Student: Which surface of the target does the binder cover?

Tutor: The target is an ABM domain-containing protein from an Actinomycetes bacterium, and the binder, a nanobody, covers parts of two helices and an acidic loop. All structures and outcomes here are computed, and none is measured.

Student: Here are the sequences, numbered sequentially without an antibody numbering scheme.

Target: MTYAYVQDVAAGWEAYERVAAALGEETPDGLIVHAAGPTGGGFRIVEVWESEASWERFREERLRPAVRAVAGDAPAQEPVFESLAVKHVIRA

Starting binder: EVQLVESGGGVVQPGGSLRLSCAASGSISSFSAMAWYRQAPGKQRELVALIFSDGTTYSADSVKGRFTISRVNAKDTVYLQMNSLRPEDTALYYCYMRQFVDDEVLRYWGQGTLVTVSS

Folding the sequences together gives this model.
């Protein structure tokens, strides 16, 4: 089942860029859309995945190591995810 | 329009070492990150090691402890020291540099240098 979420991060855009660099250029299996941009309080990520399982696999295998490499074990703001019960997807 | 030229690839026996070099046509101090990627036949290009402008490094688990990325800003050159090479390290190795300008990420790739590890 398609999985989507919004995440707000209370950090500067440079932090996003450093994590993006450490993630590498390989497209994750199951990713449909990744969009991100600065906000007044930090930055926002919007993602759509083919399944929650594919997102969870990416989180454990690639995202967590990349975040650790960039930020170490610093008490980063824990991500606040707002998931969406996806009922309809239109792709261009 | 930065150009990246890799060198140092070749054929080496298992357990051997190679040092890859990547010369940039412009100042590498302007990049936010510099890295080495590799691509084995039938696989996606994967990140091997990365160095940020502040000197912080990251290496893939498969090469950790064996490969070391470094740079010399005065020479506009990035290096990959590869030790304890294994047959599975055989791949085309690409230099990669990343620049963040005006909310855009600019990506620069070299043409690649081939590393073959065979007995």
């Amino acid at each position: 089942m398609t999985y989507a979420y919004v995440q707000d991060v209370a950090a500067g855009w440079e932090a996003y860029e450093r994590v993006a660099a450490a993630l590498g250029e390989e497209t994750p299996d199951g990713l449909i859309v990744h969009a991100a941009g600065p906000t007044g309080g930090g930055f926002r990520i919007v993602e759509v995945w083919e399944s929650e399982a594919s997102w969870e696999r990416f989180r454990e295998e690639r995202l967590r190591p990349a975040v650790r490499a960039v930020a170490g074990d610093a008490p980063a703001q824990e991500p606040v995810f707002e998931s969406l019960a996806v009922k309809h997807v239109i792709r261009a | 329009e930065v150009q990246l030229v890799e060198s140092g690839g070749g054929v080496v026996q298992p357990g051997g070492s190679l040092r890859l070099s990547c010369a940039a046509s412009g100042s590498i101090s302007s990049f936010s990150a510099m890295a080495w990627y590799r691509q084995a036949p039938g696989k996606q290009r994967e990140l091997v090691a990365l160095i940020f402008s502040d000197g912080t490094t990251y290496s893939a688990d498969s090469v950790k402890g064996r490969f070391t990325i470094s740079r010399v800003n005065a020479k506009d050159t990035v290096y990959l020291q590869m030790n304890s090479l294994r047959p599975e390290d055989t791949a085309l190795y690409y230099c990669y540099m990343r620049q963040f300008v005006d909310d855009e990420v600019l990506r620069y790739w070299g043409q690649g240098t081939l590393v073959t590890v065979s007995s």

Every change is to the binder. The first mutant has L to F at position 50 and Y to I at position 58, both in CDR2. What happens?

Tutor: L50 rests on target A21, and Y58 on target A69. Predicted binding is far weaker. No reliable pose emerges, so there are no new contacts to read. Phenylalanine may crowd this spot, but either change could be responsible.

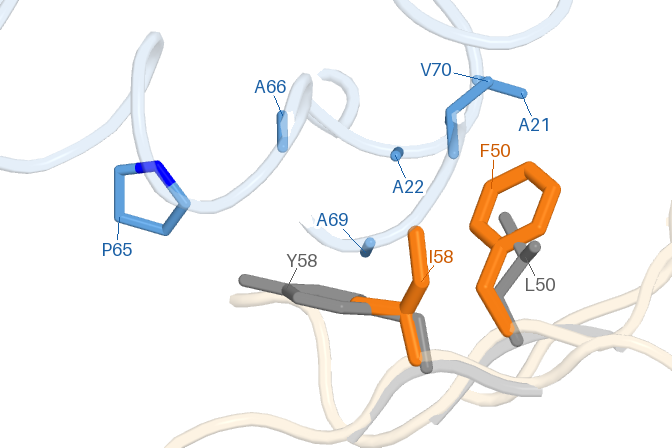
Changes at 50 and 58 are overlaid on the earlier pose near A21 and A69, with old side chains gray, new ones orange and target residues blue. Throughout, dashed lines are the polar contacts of just the one model drawn; the text counts only contacts that most of the models share.

Student: What about Y to F at position 96 and R to F at position 98, in CDR3?

Tutor: Y96 hydrogen-bonds to target E25, while R98 forms salt bridges with E17 and E25 and touches A21. The mutant ranks far worse and has no dependable pose. Phenylalanine supplies neither a hydroxyl nor a charge, which probably leaves those glutamates short of partners.

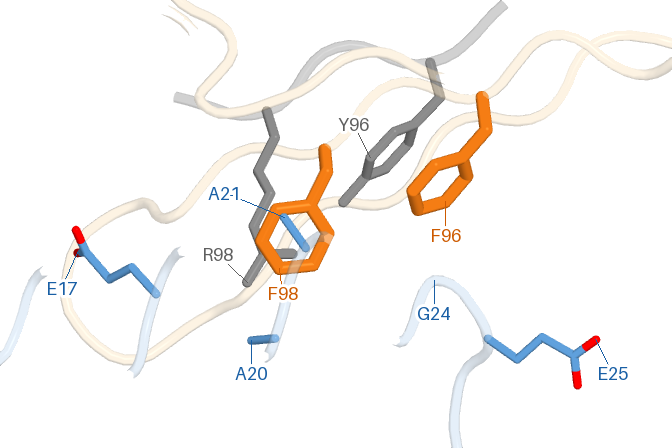
Phenylalanines at 96 and 98 appear with target E17 and E25.

Student: Try L to N at position 50 and Y to D at position 58.

Tutor: The old residues cover target A21 and A69. Predicted binding is much weaker, with the placement uncertain. Polar groups are likely a poor match for alanine methyls.

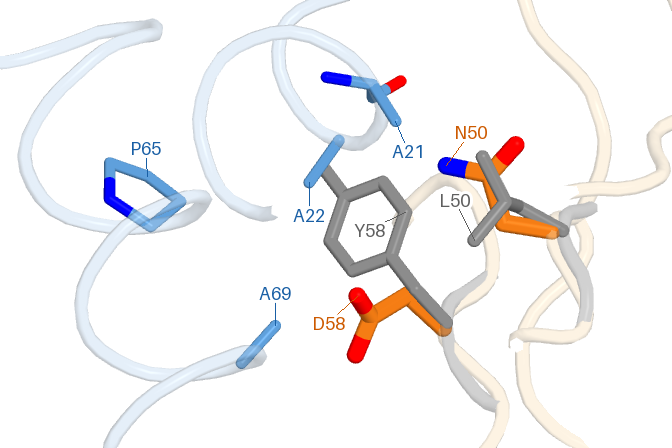
N50 and D58 are overlaid near target A21 and A69.

Student: And M to L at position 34, F to W at position 52 and Y to F at position 58?

Tutor: M34, in CDR1, has no steady contact; F52 lies against target R18, A21 and V70, and Y58 against A69. This ranks far worse. With three changes and no trustworthy pose, the cause is unclear.

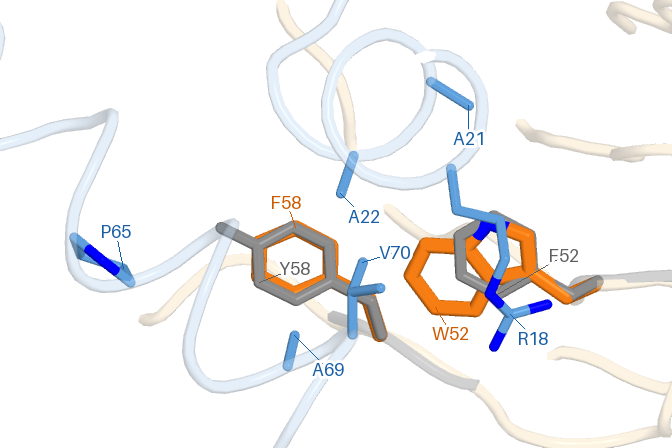
W52 and F58 are overlaid near target R18, A69 and V70.

Student: Next is L to M at position 50, T to N at position 56 and Y to T at position 96.

Tutor: L50 meets target A21, T56 grazes R18, and Y96 bonds to E25. Predicted binding is far weaker, and the pose is unresolved. Threonine may be too short to reach E25.

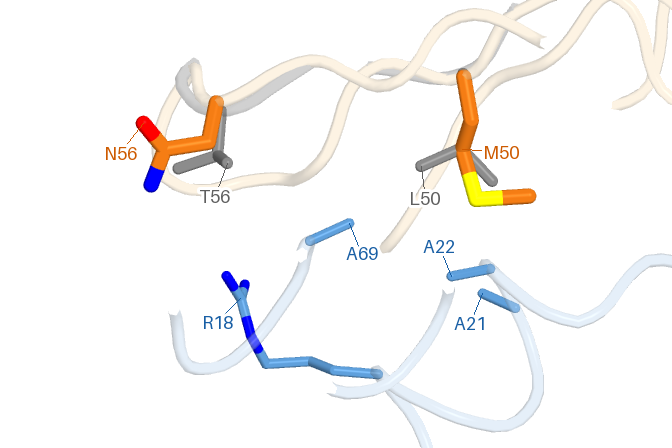
M50 and N56 are overlaid near target A21 and R18.

Student: How about R to N at position 98 and V to W at position 105?

Tutor: R98 links target E17 and E25, while V105 only brushes E17. The pair ranks much worse, without a credible pose. Losing the charge is a plausible cause, as is the added bulk.

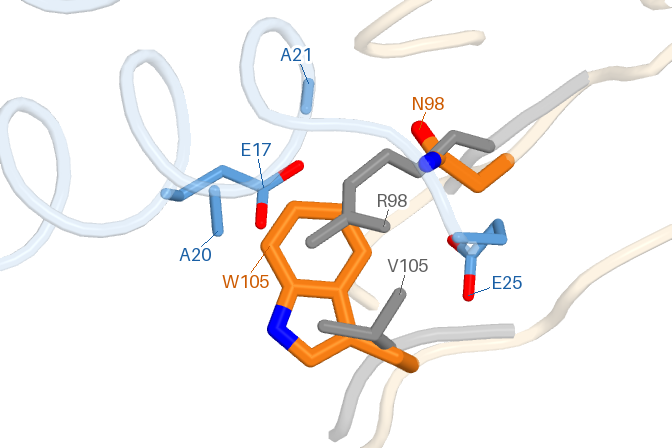
N98 and W105 are overlaid near target E17 and E25.

Student: Take S to E at position 32, A to V at position 33 and F to V at position 100.

Tutor: S32 has no steady contact, A33 hardly reaches target A21, and F100 leans on W13. It ranks worse, a milder drop, though again the pose is uncertain. The new glutamate might repel target E17.

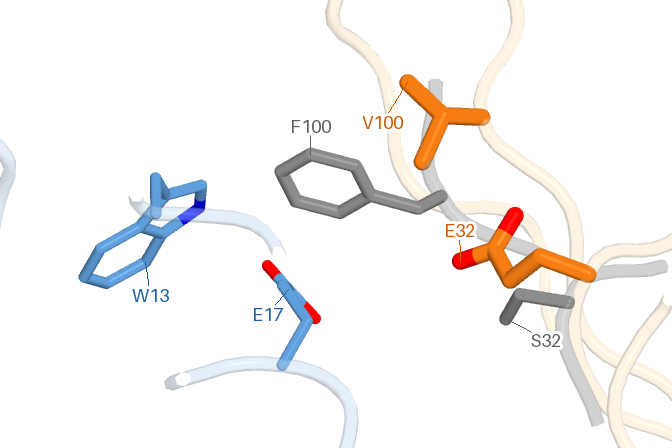
E32 and V100 appear with target E17 and W13.

Student: What of L to F at position 50, F to Y at position 52 and T to Q at position 56?

Tutor: L50 and F52 share target A21, F52 also meets R18 and V70, and T56 skims R18. Predicted binding is much weaker, with no settled pose. All three side chains grow, so crowding is possible.

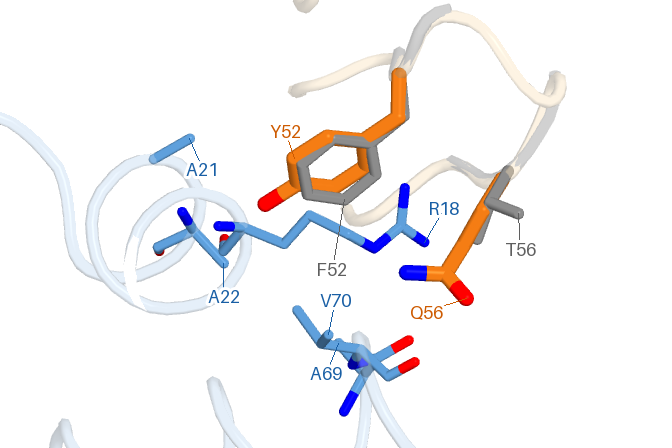
Y52 and Q56 are overlaid near target R18 and V70.

Student: Consider D to G at position 54, Y to I at position 58 and R to I at position 98.

Tutor: D54 pairs with target R18, Y58 touches A69, and R98 pairs with E17 and E25. The mutant ranks far worse and lacks a reliable pose, probably because neither glycine nor isoleucine can make those salt bridges.

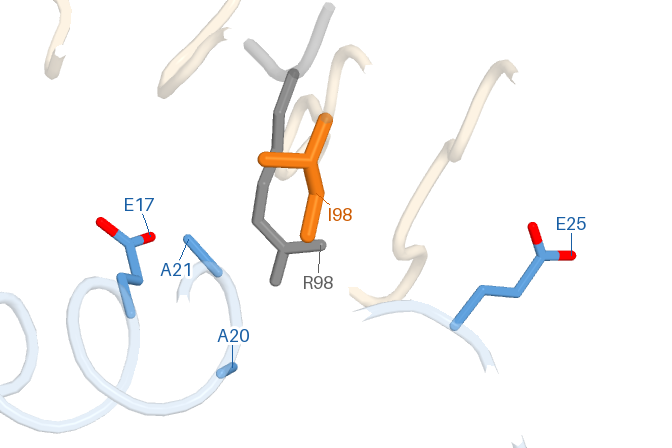
I98 appears with target E17 and E25.

Student: And Y to F at position 58, F to L at position 100 and R to K at position 107?

Tutor: These touch target A69, W13 and E25 respectively, the last through a salt bridge. Predicted binding is stronger, and the mutant replaces the start as the best design so far. Each new residue keeps its partner. Binder Q44 also gains a hydrogen bond to the backbone of target T27, and the backbone of binder D103 gains one to W13. Preserving the chemistry while trimming side chains may improve the fit, but no single change can take the credit.

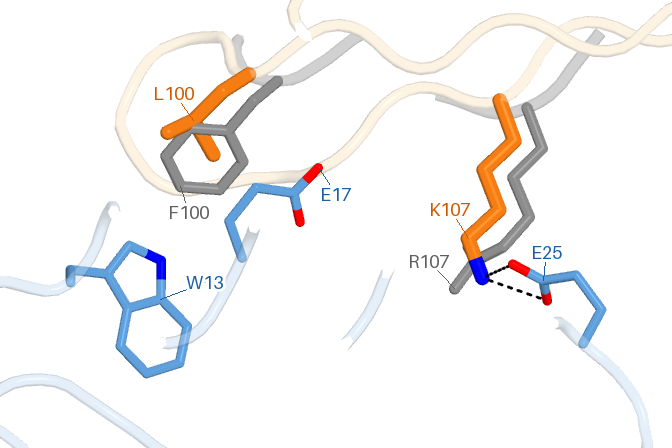
L100 and K107 appear with target W13, E17 and E25.

Student: On that design, what does Q to K at position 99 do?

Tutor: Q99 has no lasting target contact. The ranking is about the same, so glutamine stays. Lysine finds no partner either, suggesting that extra charge does little without one.

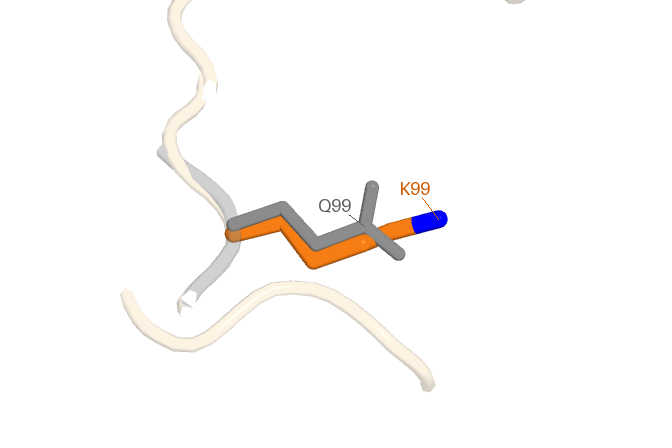
The change to K99 is shown, with no target residue close enough to draw.

Student: Try S to N at position 32 and F to P at position 52.

Tutor: S32 now hydrogen-bonds to target E17, and F52 covers R18, A21 and V70. Predicted binding is far weaker, and no convincing pose remains. Proline offers less surface and may distort CDR2.

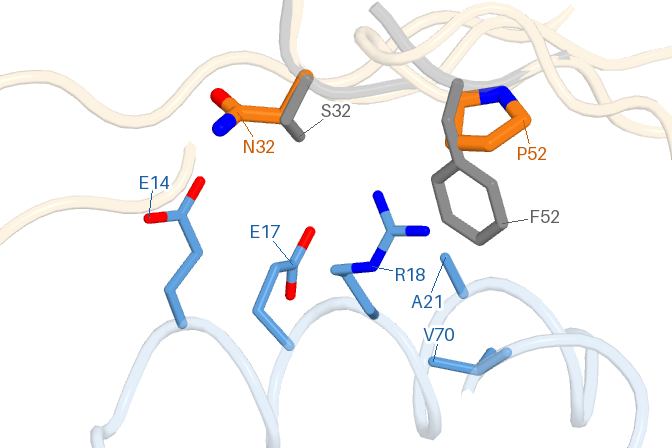
N32 and P52 are overlaid near target E17, R18 and V70.

Student: What about just T to S at position 56?

Tutor: T56 only grazes target R18. Predicted binding is essentially unchanged, and threonine stays. Serine grazes R18 too, while binder F52 loses touch with A21. The methyl group seems dispensable.

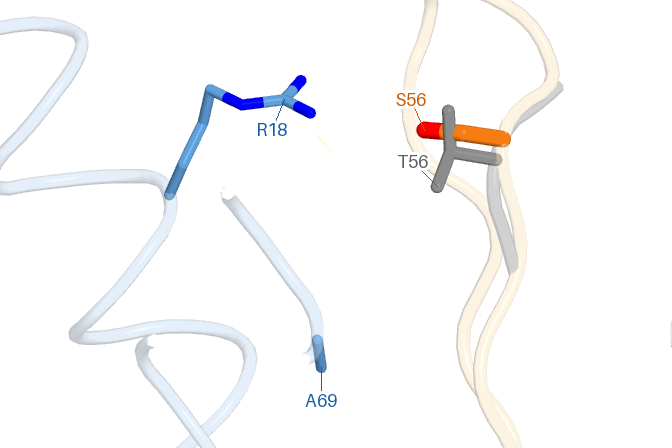
S56 appears with target R18 and A69.

Student: And R to K at position 98?

Tutor: R98 bridges target E17 and E25 over A21. This ranks far worse, with no dependable pose. Since lysine is also positive, charge alone appears insufficient. Arginine's longer reach and broad guanidinium group probably let it hold both glutamates.

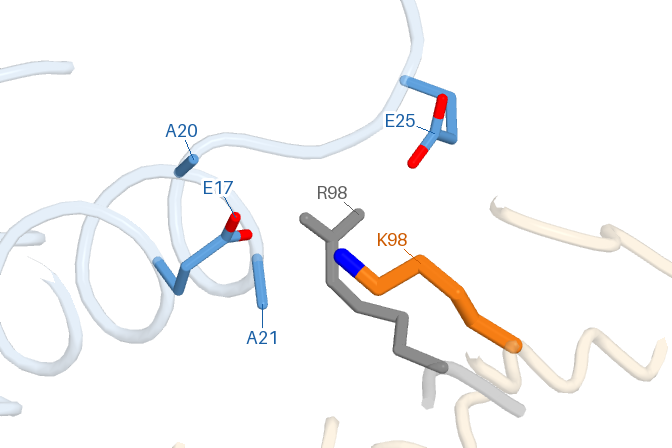
K98 appears with target E17, A21 and E25.

Student: Next comes S to R at position 32 and Y to R at position 96.

Tutor: These hydrogen-bond to target E17 and E25 respectively. Predicted binding is much weaker, and the placement is doubtful. Despite the complementary charges, the arginines may not fit, or may repel binder R98.

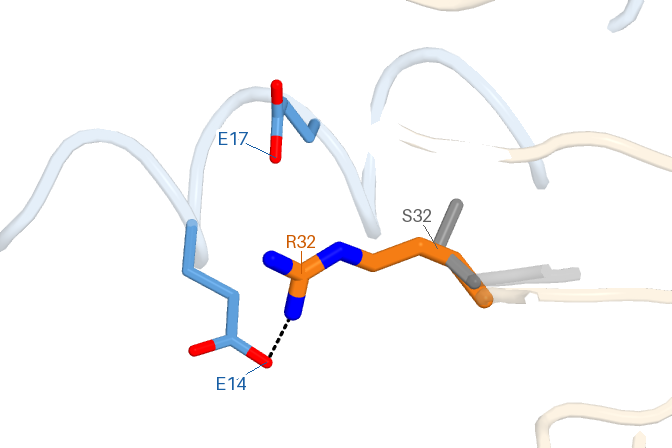
R32 appears with target E14 and E17.

Student: How about F to W at position 52 with T to S at position 56?

Tutor: F52 sits on target R18, A21 and V70, and T56 just reaches R18. The mutant ranks better and becomes the best design so far. W52 hydrogen-bonds to the backbone of R18 and spreads over R18, A22, A69 and V70. S56 also bonds to R18, and binder F58 gains contact with A22.

Serine alone was neutral, which points to tryptophan's larger ring and NH donor, perhaps with serine's help. The earlier mutant with W52 may have suffered from its leucine at 34 or its different background.

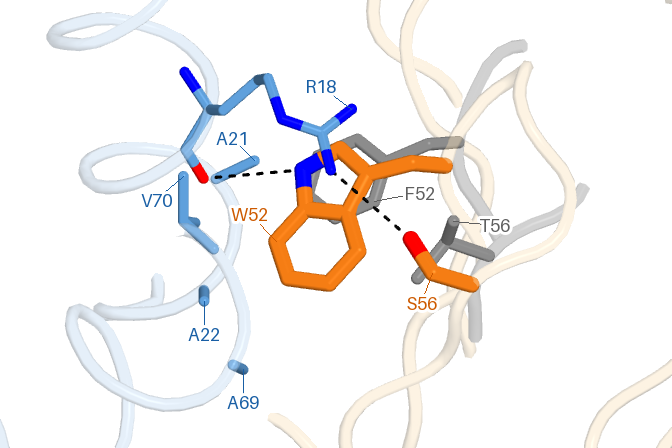
W52 and S56 appear with target R18, A22, A69 and V70.

Student: From there, take D to Y at position 54, F to M at position 58 and D to E at position 103.

Tutor: D54 pairs with target R18, F58 covers A22, P65 and A69, and D103 touches W13. It ranks far worse, with no clear pose. Giving up both a salt bridge and a well-seated ring could explain that.

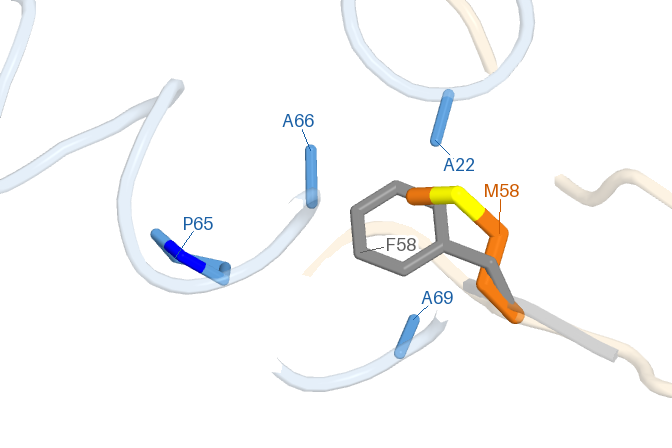
M58 is overlaid near target A22, P65 and A69.

Student: What does Y to H at position 96 do?

Tutor: Y96 lies against target E25 and hydrogen-bonds to it. Predicted binding is stronger, making this the best design so far. H96 keeps both interactions, while binder S32 now presses against E17 and R98 against A20. The smaller ring may let the surfaces settle closer.

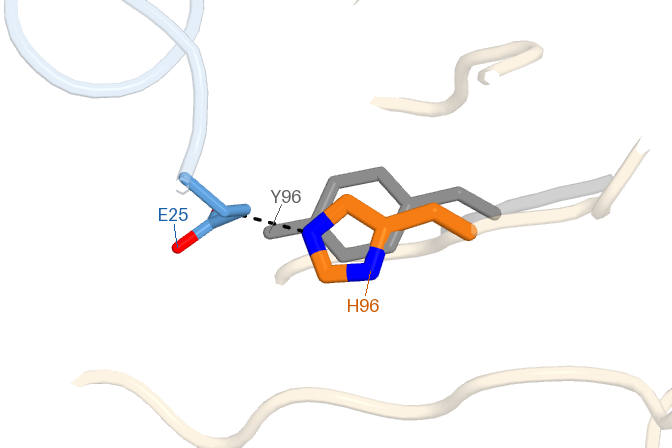
H96 appears with target E25.

Student: And R to H at position 98?

Tutor: R98 pairs with target E17 and E25 and covers A20 and A21. The mutant ranks far worse, so arginine stays. H98 still touches A21 but offers the glutamates only hydrogen bonds. Binder L50 gains contact with A22, yet S32 no longer packs against E17, nor L100 against W13. A shorter, mostly neutral side chain apparently cannot replace the salt bridges.

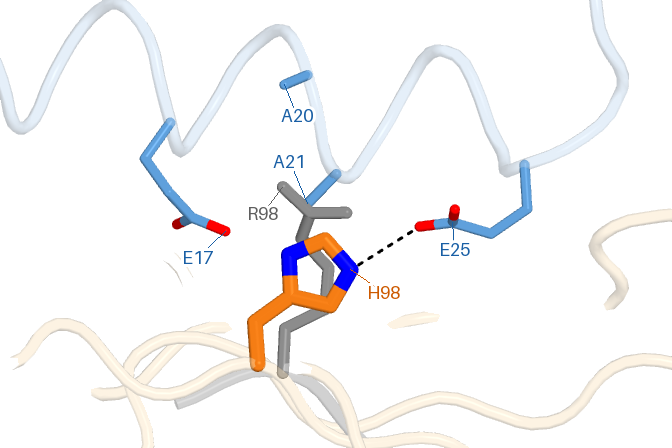
H98 appears with target E17, A21 and E25.

Student: Which design is best overall?

Tutor: The one carrying W52, S56, F58, H96, L100 and K107. It ranks far better than the start, with a confidently predicted interface.

Final binder: EVQLVESGGGVVQPGGSLRLSCAASGSISSFSAMAWYRQAPGKQRELVALIWSDGSTFSADSVKGRFTISRVNAKDTVYLQMNSLRPEDTALYYCHMRQLVDDEVLKYWGQGTLVTVSS

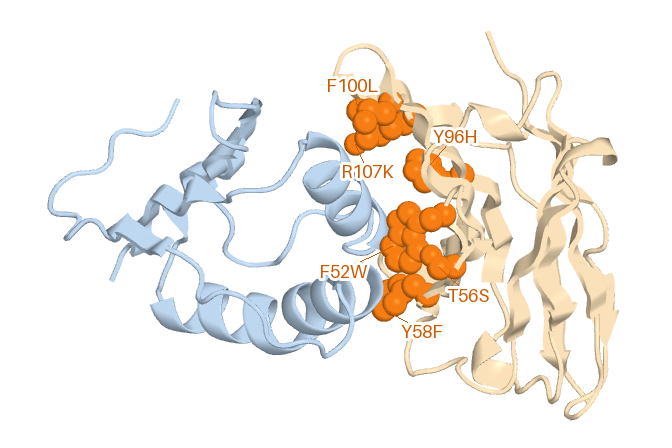
The final complex has the target in pale blue, the binder in pale orange and side chains that differ from the start as orange spheres.

Student: So what does this target want from a binder?

Tutor: The predictions favor precisely placed partners for its charges: arginine at binder position 98 between target E17 and E25, histidine at 96 and a positive residue at 107 beside E25, and aspartate at 54 against R18. Small hydroxyl side chains at 32 and 56 add hydrogen bonds.

The alanine-rich helical surface suits binder L50, W52 and F58, and target W13 suits L100. Framework Y37, R45, L47 and W109 cover the acidic loop, though they were never varied.

Above all, the predictions argue against replacing R98, even with lysine. Mutants that replace L50 or D54, or enlarge S32, also fare poorly, although those changes always come with others.